Substitutions in a minibinder against a nuclear transport factor 2 family protein

Our target was a nuclear transport factor 2 family protein from Actinomycetota.

Target sequence: MSSADEGAIRALVVAYAELLDAGDLDSVAGLFEHGEFHSGHQGTVRRGRDEVRRMYDAVVLYDDGTPRTKHVLGNLVVDIDRDCASATASCTFTVMQAAPGAALQPVLAGRYVDRFARDRSDGPWHFAVRTVYPELMGDLSTHMGRR

Starting minibinder: DISEEVQELMDRAIEVYEKIEEDGDEDDDLIKELRDLLNKIFQALFNAFVNDDGASDTDDDDDYIDLEDFFIFVVLALATGDFPKVLEFLRRFR

In silico complex, binder last:
């Protein structure tokens, strides 16, 4: 186990949030070329880039090409297995949004529970599974409308 | 019954939306009422979803939509006032 391996896993966890907030939905889905995205409550499984990409068809992108969100990650724990070929991570997320004409507000919070793998001891790490658990939803009645 | 209460809220939301369409989106009170109704609907659906132990089976057309992703993206649409998109998703639960 090395600090370089832990850093690579942390970078994957961060890359998901950064790519999604940038509106780069193709690259978000690309993180799962060899992995799966699981719904923790429903048990739904999406396998590979194309199935994961379809999840984001409903994402609203504004004039700047982004969903105007910031995923705030916290409580990140990484555990690399003794064989250094698999790893787990867990963290909490809070999605903040400032839609046009709106103040910055939290809209959703929950947890990610992740597994990672690599094919070679000196090869790149990749997501094997991300499981998402949305847990808290913001109050959406606040005064943000088309006007 | 939670299901009946949500259905009544959905019926009211559709009615309010139709009035907004007639008025050309000029009545701020109607827009606020619709937003409050949609928030109540989504809070109720989210609470049922988070507290239930397995609503996602494969025998329903709604199974093509991951409810976690649905709530994430519908919440974003609601914050922007994209009511037609929000109403389209709600019809799938009727």
């Amino acid at each position: 186990m090395s600090s370089a391996d832990e850093g690579a896993i942390r970078a994957l966890v961060v890359a998901y949030a950064e790519l999604l907030d940038a509106g780069d939905l193709d690259s978000v889905a690309g993180l799962f070329e060899h992995g799966e995205f699981h719904s923790g409550h429903q048990g739904t499984v999406r396998r590979g880039r194309d199935e994961v990409r379809r999840m984001y068809d409903a994402v609203v992108l504004y004039d700047d090409g982004t969903p105007r969100t910031k995923h705030v990650l916290g409580n990140l724990v990484v555990d690399i297995d003794r064989d250094c070929a698999s790893a787990t991570a867990s963290c909490t997320f809070t999605v903040m949004q400032a839609a046009p004409g709106a103040a910055l507000q939290p809209v959703l919070a929950g947890r990610y529970v992740d597994r990672f793998a690599r094919d070679r001891s000196d090869g790149p790490w990749h997501f094997a599974v991300r499981t998402v658990y949305p847990e808290l939803m913001g109050d959406l009645s606040t005064h943000m409308g088309r006007r | 019954d939670i299901s009946e209460e949500v259905q009544e809220l959905m019926d009211r939301a559709i009615e309010v939306y139709e009035k907004i369409e007639e008025d050309g989106d000029e009545d701020d009170d109607l827009i606020k009422e619709l937003r409050d109704l949609l928030n109540k609907i989504f809070q109720a659906l989210f609470n049922a979803f988070v507290n239930d132990d397995g609503a996602s089976d494969t025998d329903d057309d709604d199974d093509y939509i991951d409810l976690e992703d649905f709530f994430i993206f519908v919440v974003l649409a609601l914050a922007t006032g994209d009511f037609p998109k929000v109403l389209e998703f709600l019809r799938r639960f009727r």

Every structure and outcome here came from prediction, not from a lab measurement.

We began with S56G. Next to the starting design, our parent, this candidate was predicted to bind equally well. Loop residue S56 had rested against target Q42 and hydrogen-bonded to its backbone, while glycine made no lasting contact. That bond appeared dispensable, and the parent stayed.

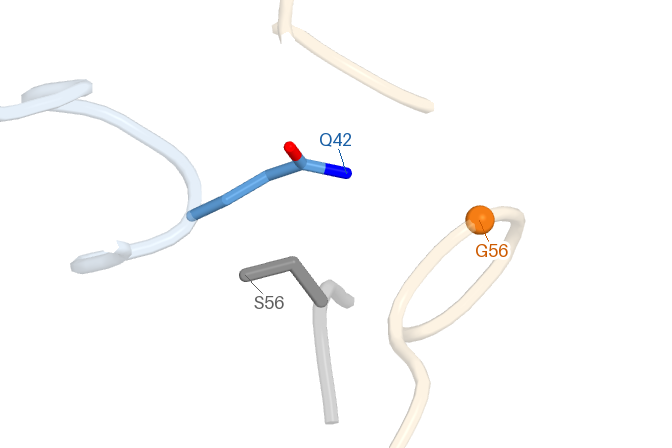
S56G near target Q42, with the old binder laid onto the new pose, the old side chain gray, the new residue orange and the target blue. In every panel, a dashed line is a polar contact in that particular model; some don't hold up in repeat predictions, and the text doesn't count them.

Next came F42Q, V50I and F73L, which together seemed unfavorable to predicted binding. In the parent's helix 2, F42 had grazed target M137, and V50 target H41, P134 and E135. In helix 3, F73 had leaned on target A58. The candidate could not be placed reliably, so we could not tell which substitution mattered, and none was kept.

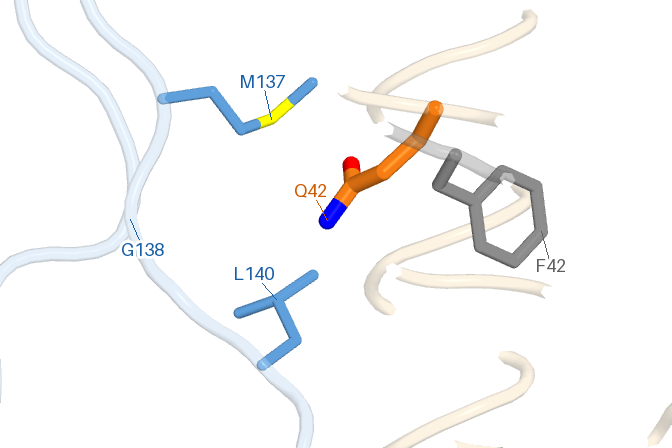
F42Q with target M137, G138 and L140.

Introducing E26G gave no shift in predicted binding. This loop position only brushed target R147, before and after, so its negative charge probably contributed little. The parent was unchanged.

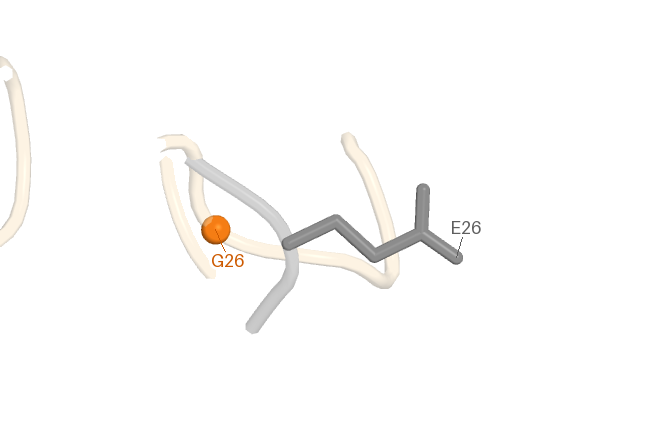
E26G, with the old binder laid onto the new pose and no target residue close enough to draw.

Then came F46E, F73I and L78V. Compared with the parent, this candidate was predicted to bind worse, and it had no dependable pose. F46, in helix 2, had covered target L108 and the stretch from P134 to M137. A carboxylate on that largely nonpolar surface was a plausible cost. But the residues against target A58 and L140, F73 and L78, had also shrunk, so the cause remained open and the parent stood.

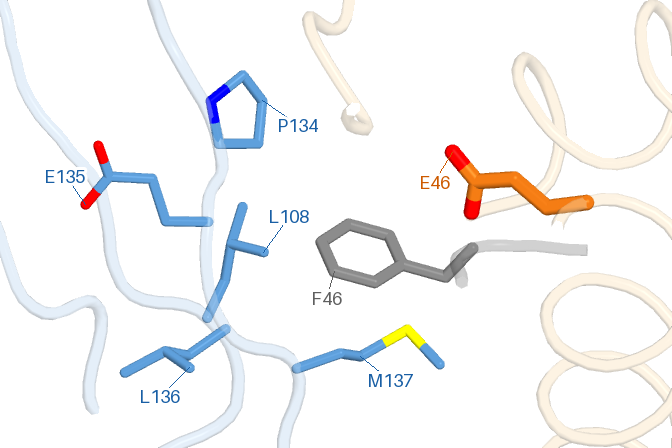
F46E laid onto the earlier design's pose, with target L108 and P134 through M137.

R35N with E68H appeared inconsequential for predicted binding. In helix 2, asparagine did what arginine had done, lying against target S141 and M144 and bonding to the M144 backbone. In helix 3, histidine lost glutamate's hydrogen bond to target S39 but still touched it and reached V132. Neither original charge looked essential, and we stayed with the parent.

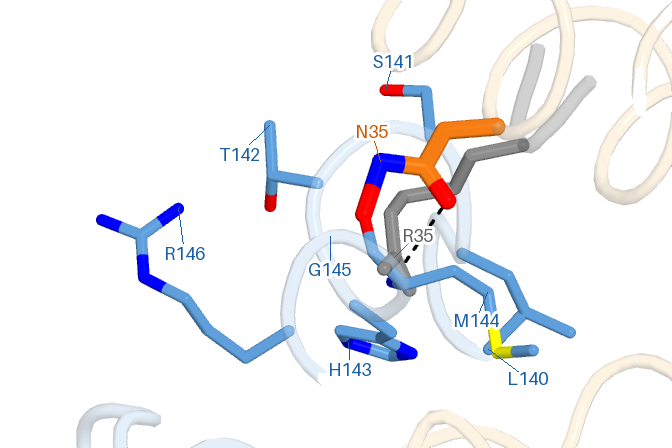
R35N with target L140 through R146.

With D25Y, Q43N and D69F, we got a decline in predicted binding and no trustworthy pose. Loop residue D25 had made no stable contact. Q43, in helix 2, had touched target M137 and bonded to the backbone of G138, which a shorter amide might not reach. D69, in helix 3, had formed a salt bridge with target R46, impossible for phenylalanine. Either loss could have mattered, and all three substitutions were dropped.

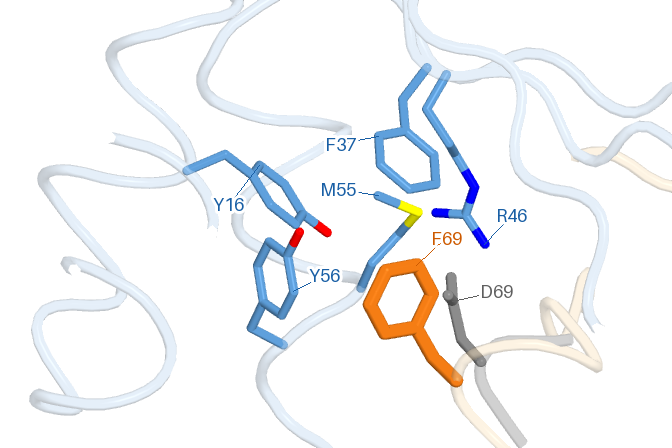
D69F with target Y16, F37, R46, M55 and Y56.

The next candidate carried E68D, D69E and L78V, all in helix 3. It was predicted to bind better than the parent. D68 kept the hydrogen bond to target S39, whereas E69 gave up the salt bridge and only skimmed target R46. V78 lay against target M144 as well as L140. The pose shifted too, so the gain may have reflected a better overall fit. This became the parent.

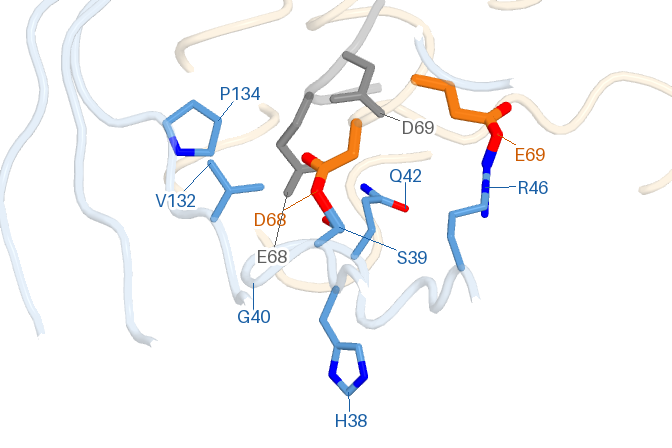
E68D and D69E with target H38, S39, G40, Q42, R46, V132 and P134.

Placed in that parent, D66S, V74M and T80E seemed unfavorable to modelled binding. Loop residue D66 had formed a salt bridge with target R46, which neutral serine could not replace. In helix 3, V74 had grazed target L140 and T80 had rested on target V60. Without a reliable pose we could not separate the effects, and the parent remained.

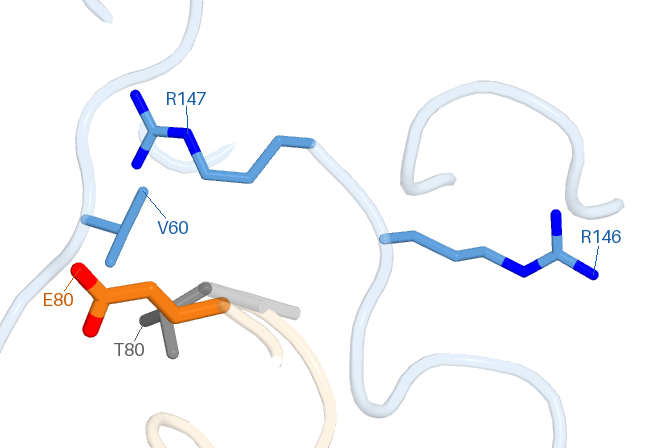
T80E laid onto the earlier design's pose, with target V60, R146 and R147.

Introducing Q43M, F49L and E69R brought a steep decline in predicted binding, with no convincing pose. Methionine could not donate Q43's hydrogen bond to the backbone of target G138. Leucine removed the helix 2 ring that had lain on target H41, Q42 and P134, and arginine put a positive charge near target R46. Any of these might have hurt, and none went forward.

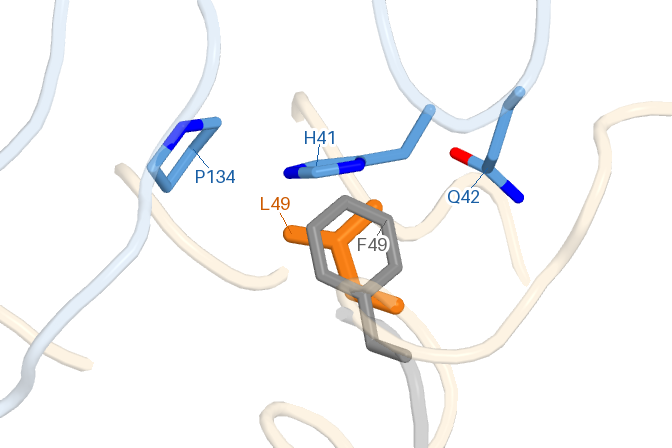
F49L with target H41, Q42 and P134.

Then L76E came alone. Next to the parent, it was predicted to bind far worse. L76, in helix 3, had nestled against target Y56 and V59, and the candidate had no reliable placement. In this parent's pose, a charge probably fitted poorly against those hydrophobic side chains. Leucine stayed.

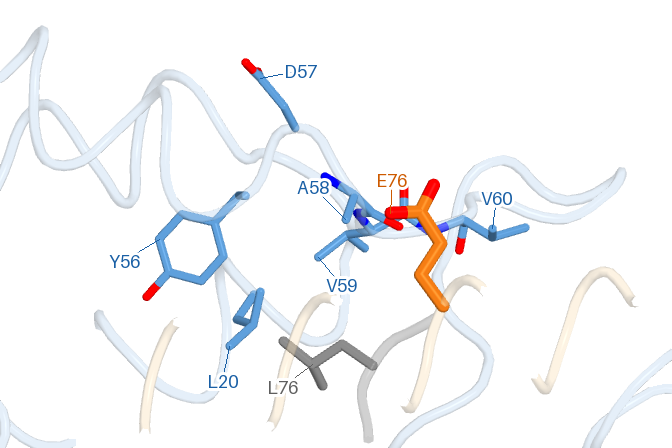
L76E laid onto the earlier design's pose, with target L20 and Y56 through V60.

F71I, V78S and T80E, all in helix 3, seemed favorable to predicted binding. I71 kept the ring's contacts with target L108 and P134. S78 gave up valine's packing on target L140 and M144, only brushing H143 through G145, while E80 touched target Y62 as well as V60. Elsewhere, binder L67 gained target H41, and binder D68 and I72 gained target M55, though other contacts with target H41, M137 and M144 were lost. No single substitution could take the credit, and all three entered the new parent.

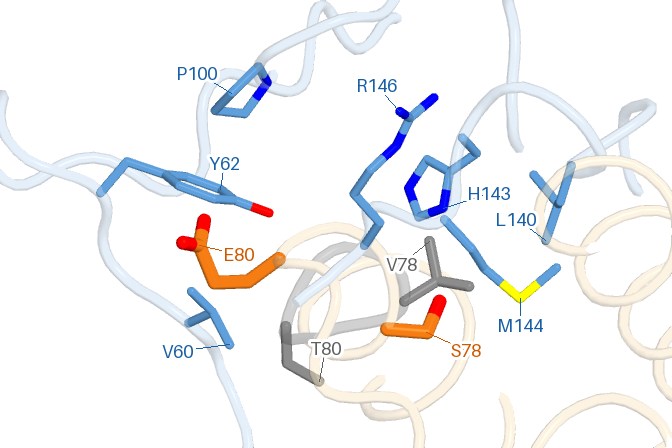
V78S and T80E with target V60, Y62, P100, L140, H143, M144 and R146.

Adding D66S and A79M gave a decline in predicted binding. The salt bridge from position 66 to target R46 became a hydrogen bond. In helix 3, A79 had sat against target H143; the bulkier methionine met M144 instead and made a backbone bond with G145. Binder V75 lost its backbone bond to target H143. Weaker charge pairing or the rearrangement might have been responsible, and we kept the parent.

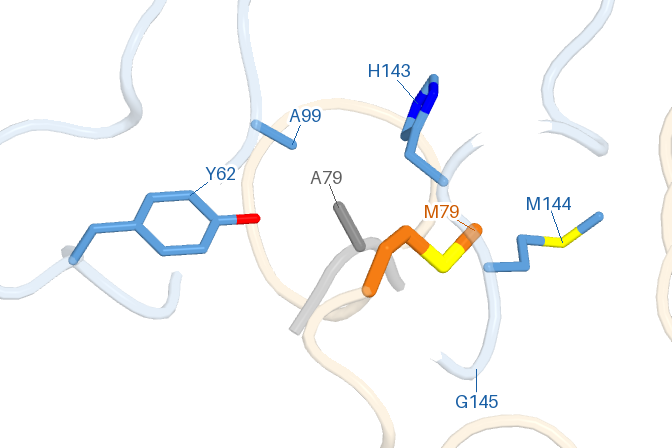
A79M with target Y62, A99, H143, M144 and G145.

D68E restored the starting residue at that position. Against the parent, this candidate was predicted to bind better. Aspartate had touched target S39 and M55 and paired with R46. Glutamate lost that salt bridge but lay against target F37, M55 and V132. Binder F49 and G81 also gained backbone bonds to target Q42 and R146, respectively. Since this substitution came alone, the gain was its own, perhaps because the longer side chain reached nonpolar surface in this setting. It became the parent.

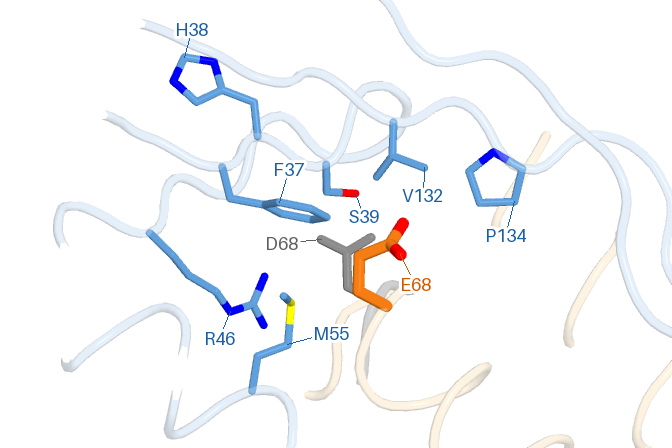
D68E with target F37, H38, S39, R46, M55, V132 and P134.

In this parent, D66S with V74M seemed strongly unfavorable to predicted binding. D66 had rested on target T44 and paired with R46, but serine hardly touched either. V74 had fitted against target M137 and L140, whereas methionine merely grazed L140. Both positions lost their hold, and both substitutions were discarded. Every candidate with D66S had fared worse, which pointed to the salt bridge, although D66S never came alone.

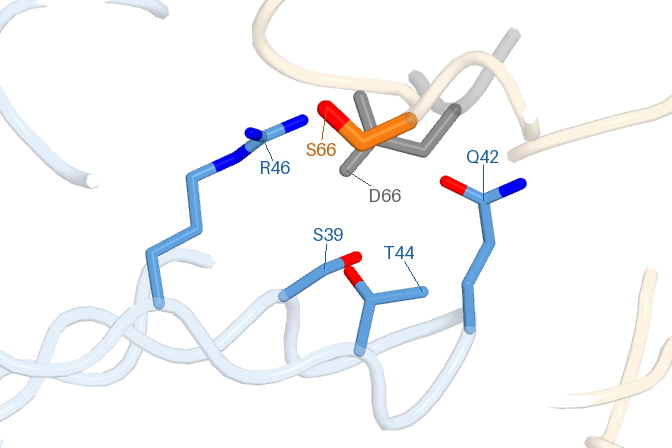
D66S with target S39, Q42, T44 and R46.

Introducing D25E and F49I lowered predicted binding. Position 25 lost only a glancing contact with target R147. I49 lay against target Q42 but lacked the backbone bond F49 had made to it, and binder D66, V74 and G81 each lost contact elsewhere. Position 49 looked the likelier cause, though it was not isolated. The parent held.

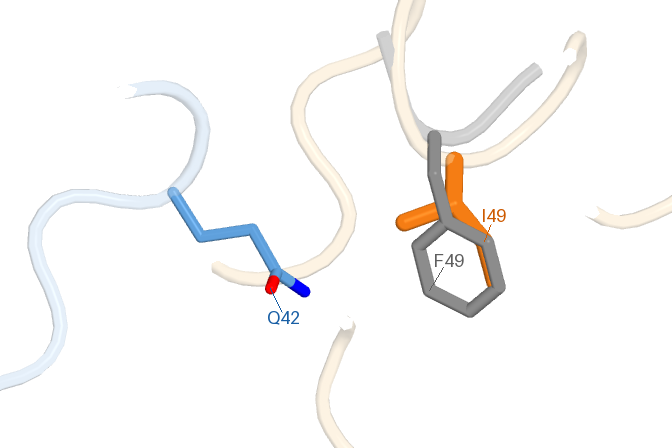
F49I with target Q42.

Then came A55F with L76E. Next to the parent, this candidate was predicted to bind better, and it was carried forward. Loop residue A55 had made no lasting contact, while F55 bonded to target Q42 through its backbone. L76 now sat against target V59 with a backbone bond to V60, no longer touching Y56, and E76 lay along V59 and V60. Binder R35 and Q43 gained hydrogen bonds to target S141 and M137, respectively, while N39 lost its bonds to target D139 and L140. L76E alone had been very costly earlier. Perhaps the changed surroundings accommodated the charge, or A55F compensated for it; the contacts did not settle which.

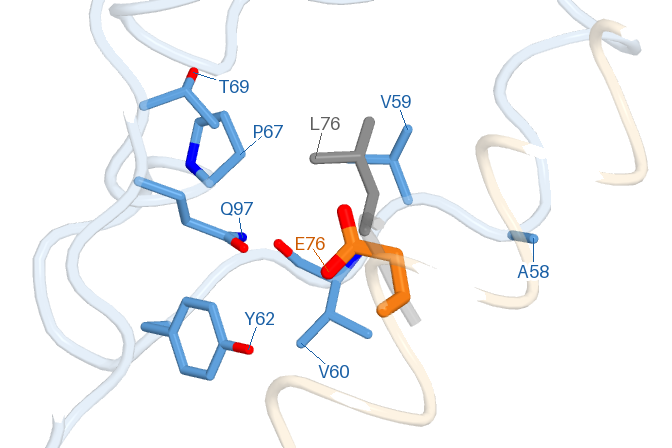
L76E with target A58, V59, V60, Y62, P67, T69 and Q97.

That candidate was the best overall, predicted to bind far better than the start, with a confidently modelled interface. It differed from the start by A55F, D69E, F71I, L76E, L78S and T80E.

Final minibinder: DISEEVQELMDRAIEVYEKIEEDGDEDDDLIKELRDLLNKIFQALFNAFVNDDGFSDTDDDDDYIDLEEFIIFVVEASAEGDFPKVLEFLRRFR

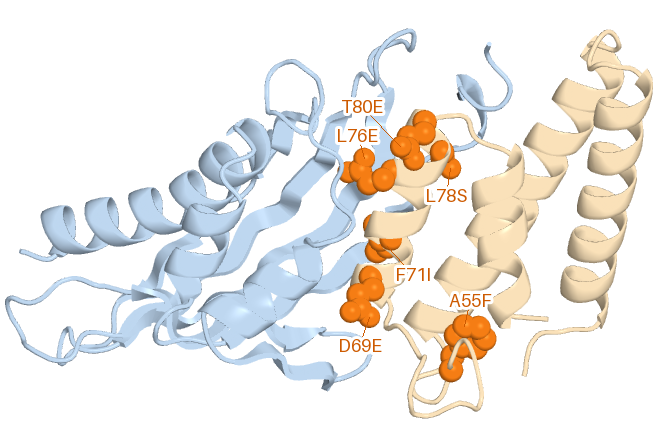
The whole final complex, with the target pale blue, the binder pale orange and side chains that differ from the start as orange spheres.

So what did the predictions favor against this target? They favored nonpolar side chains on binder helices 2 and 3: F46 over target P134 through M137, L67 and I71 on target P134, I72 against target M55, Y56, A58 and V59, and F42, V74 and V75 on target L140. Around these, they favored acidic D66 and E69 facing target R46, glutamate's reach at 68 toward target M55 and V132, Q43 bonding to the target backbone at M137 and G138, and F49 beside target Q42. Binder positions 26, 35 and 56 tolerated the replacements tried.

The changes to avoid, all inferred from combined substitutions, were removing the charge at 66, making 69 aromatic or positive, lengthening V74, and replacing Q43, F46, F49 or F73. Glutamate at 76 or 80 appeared in both better and worse candidates, so the predictions supported it only in the right surroundings.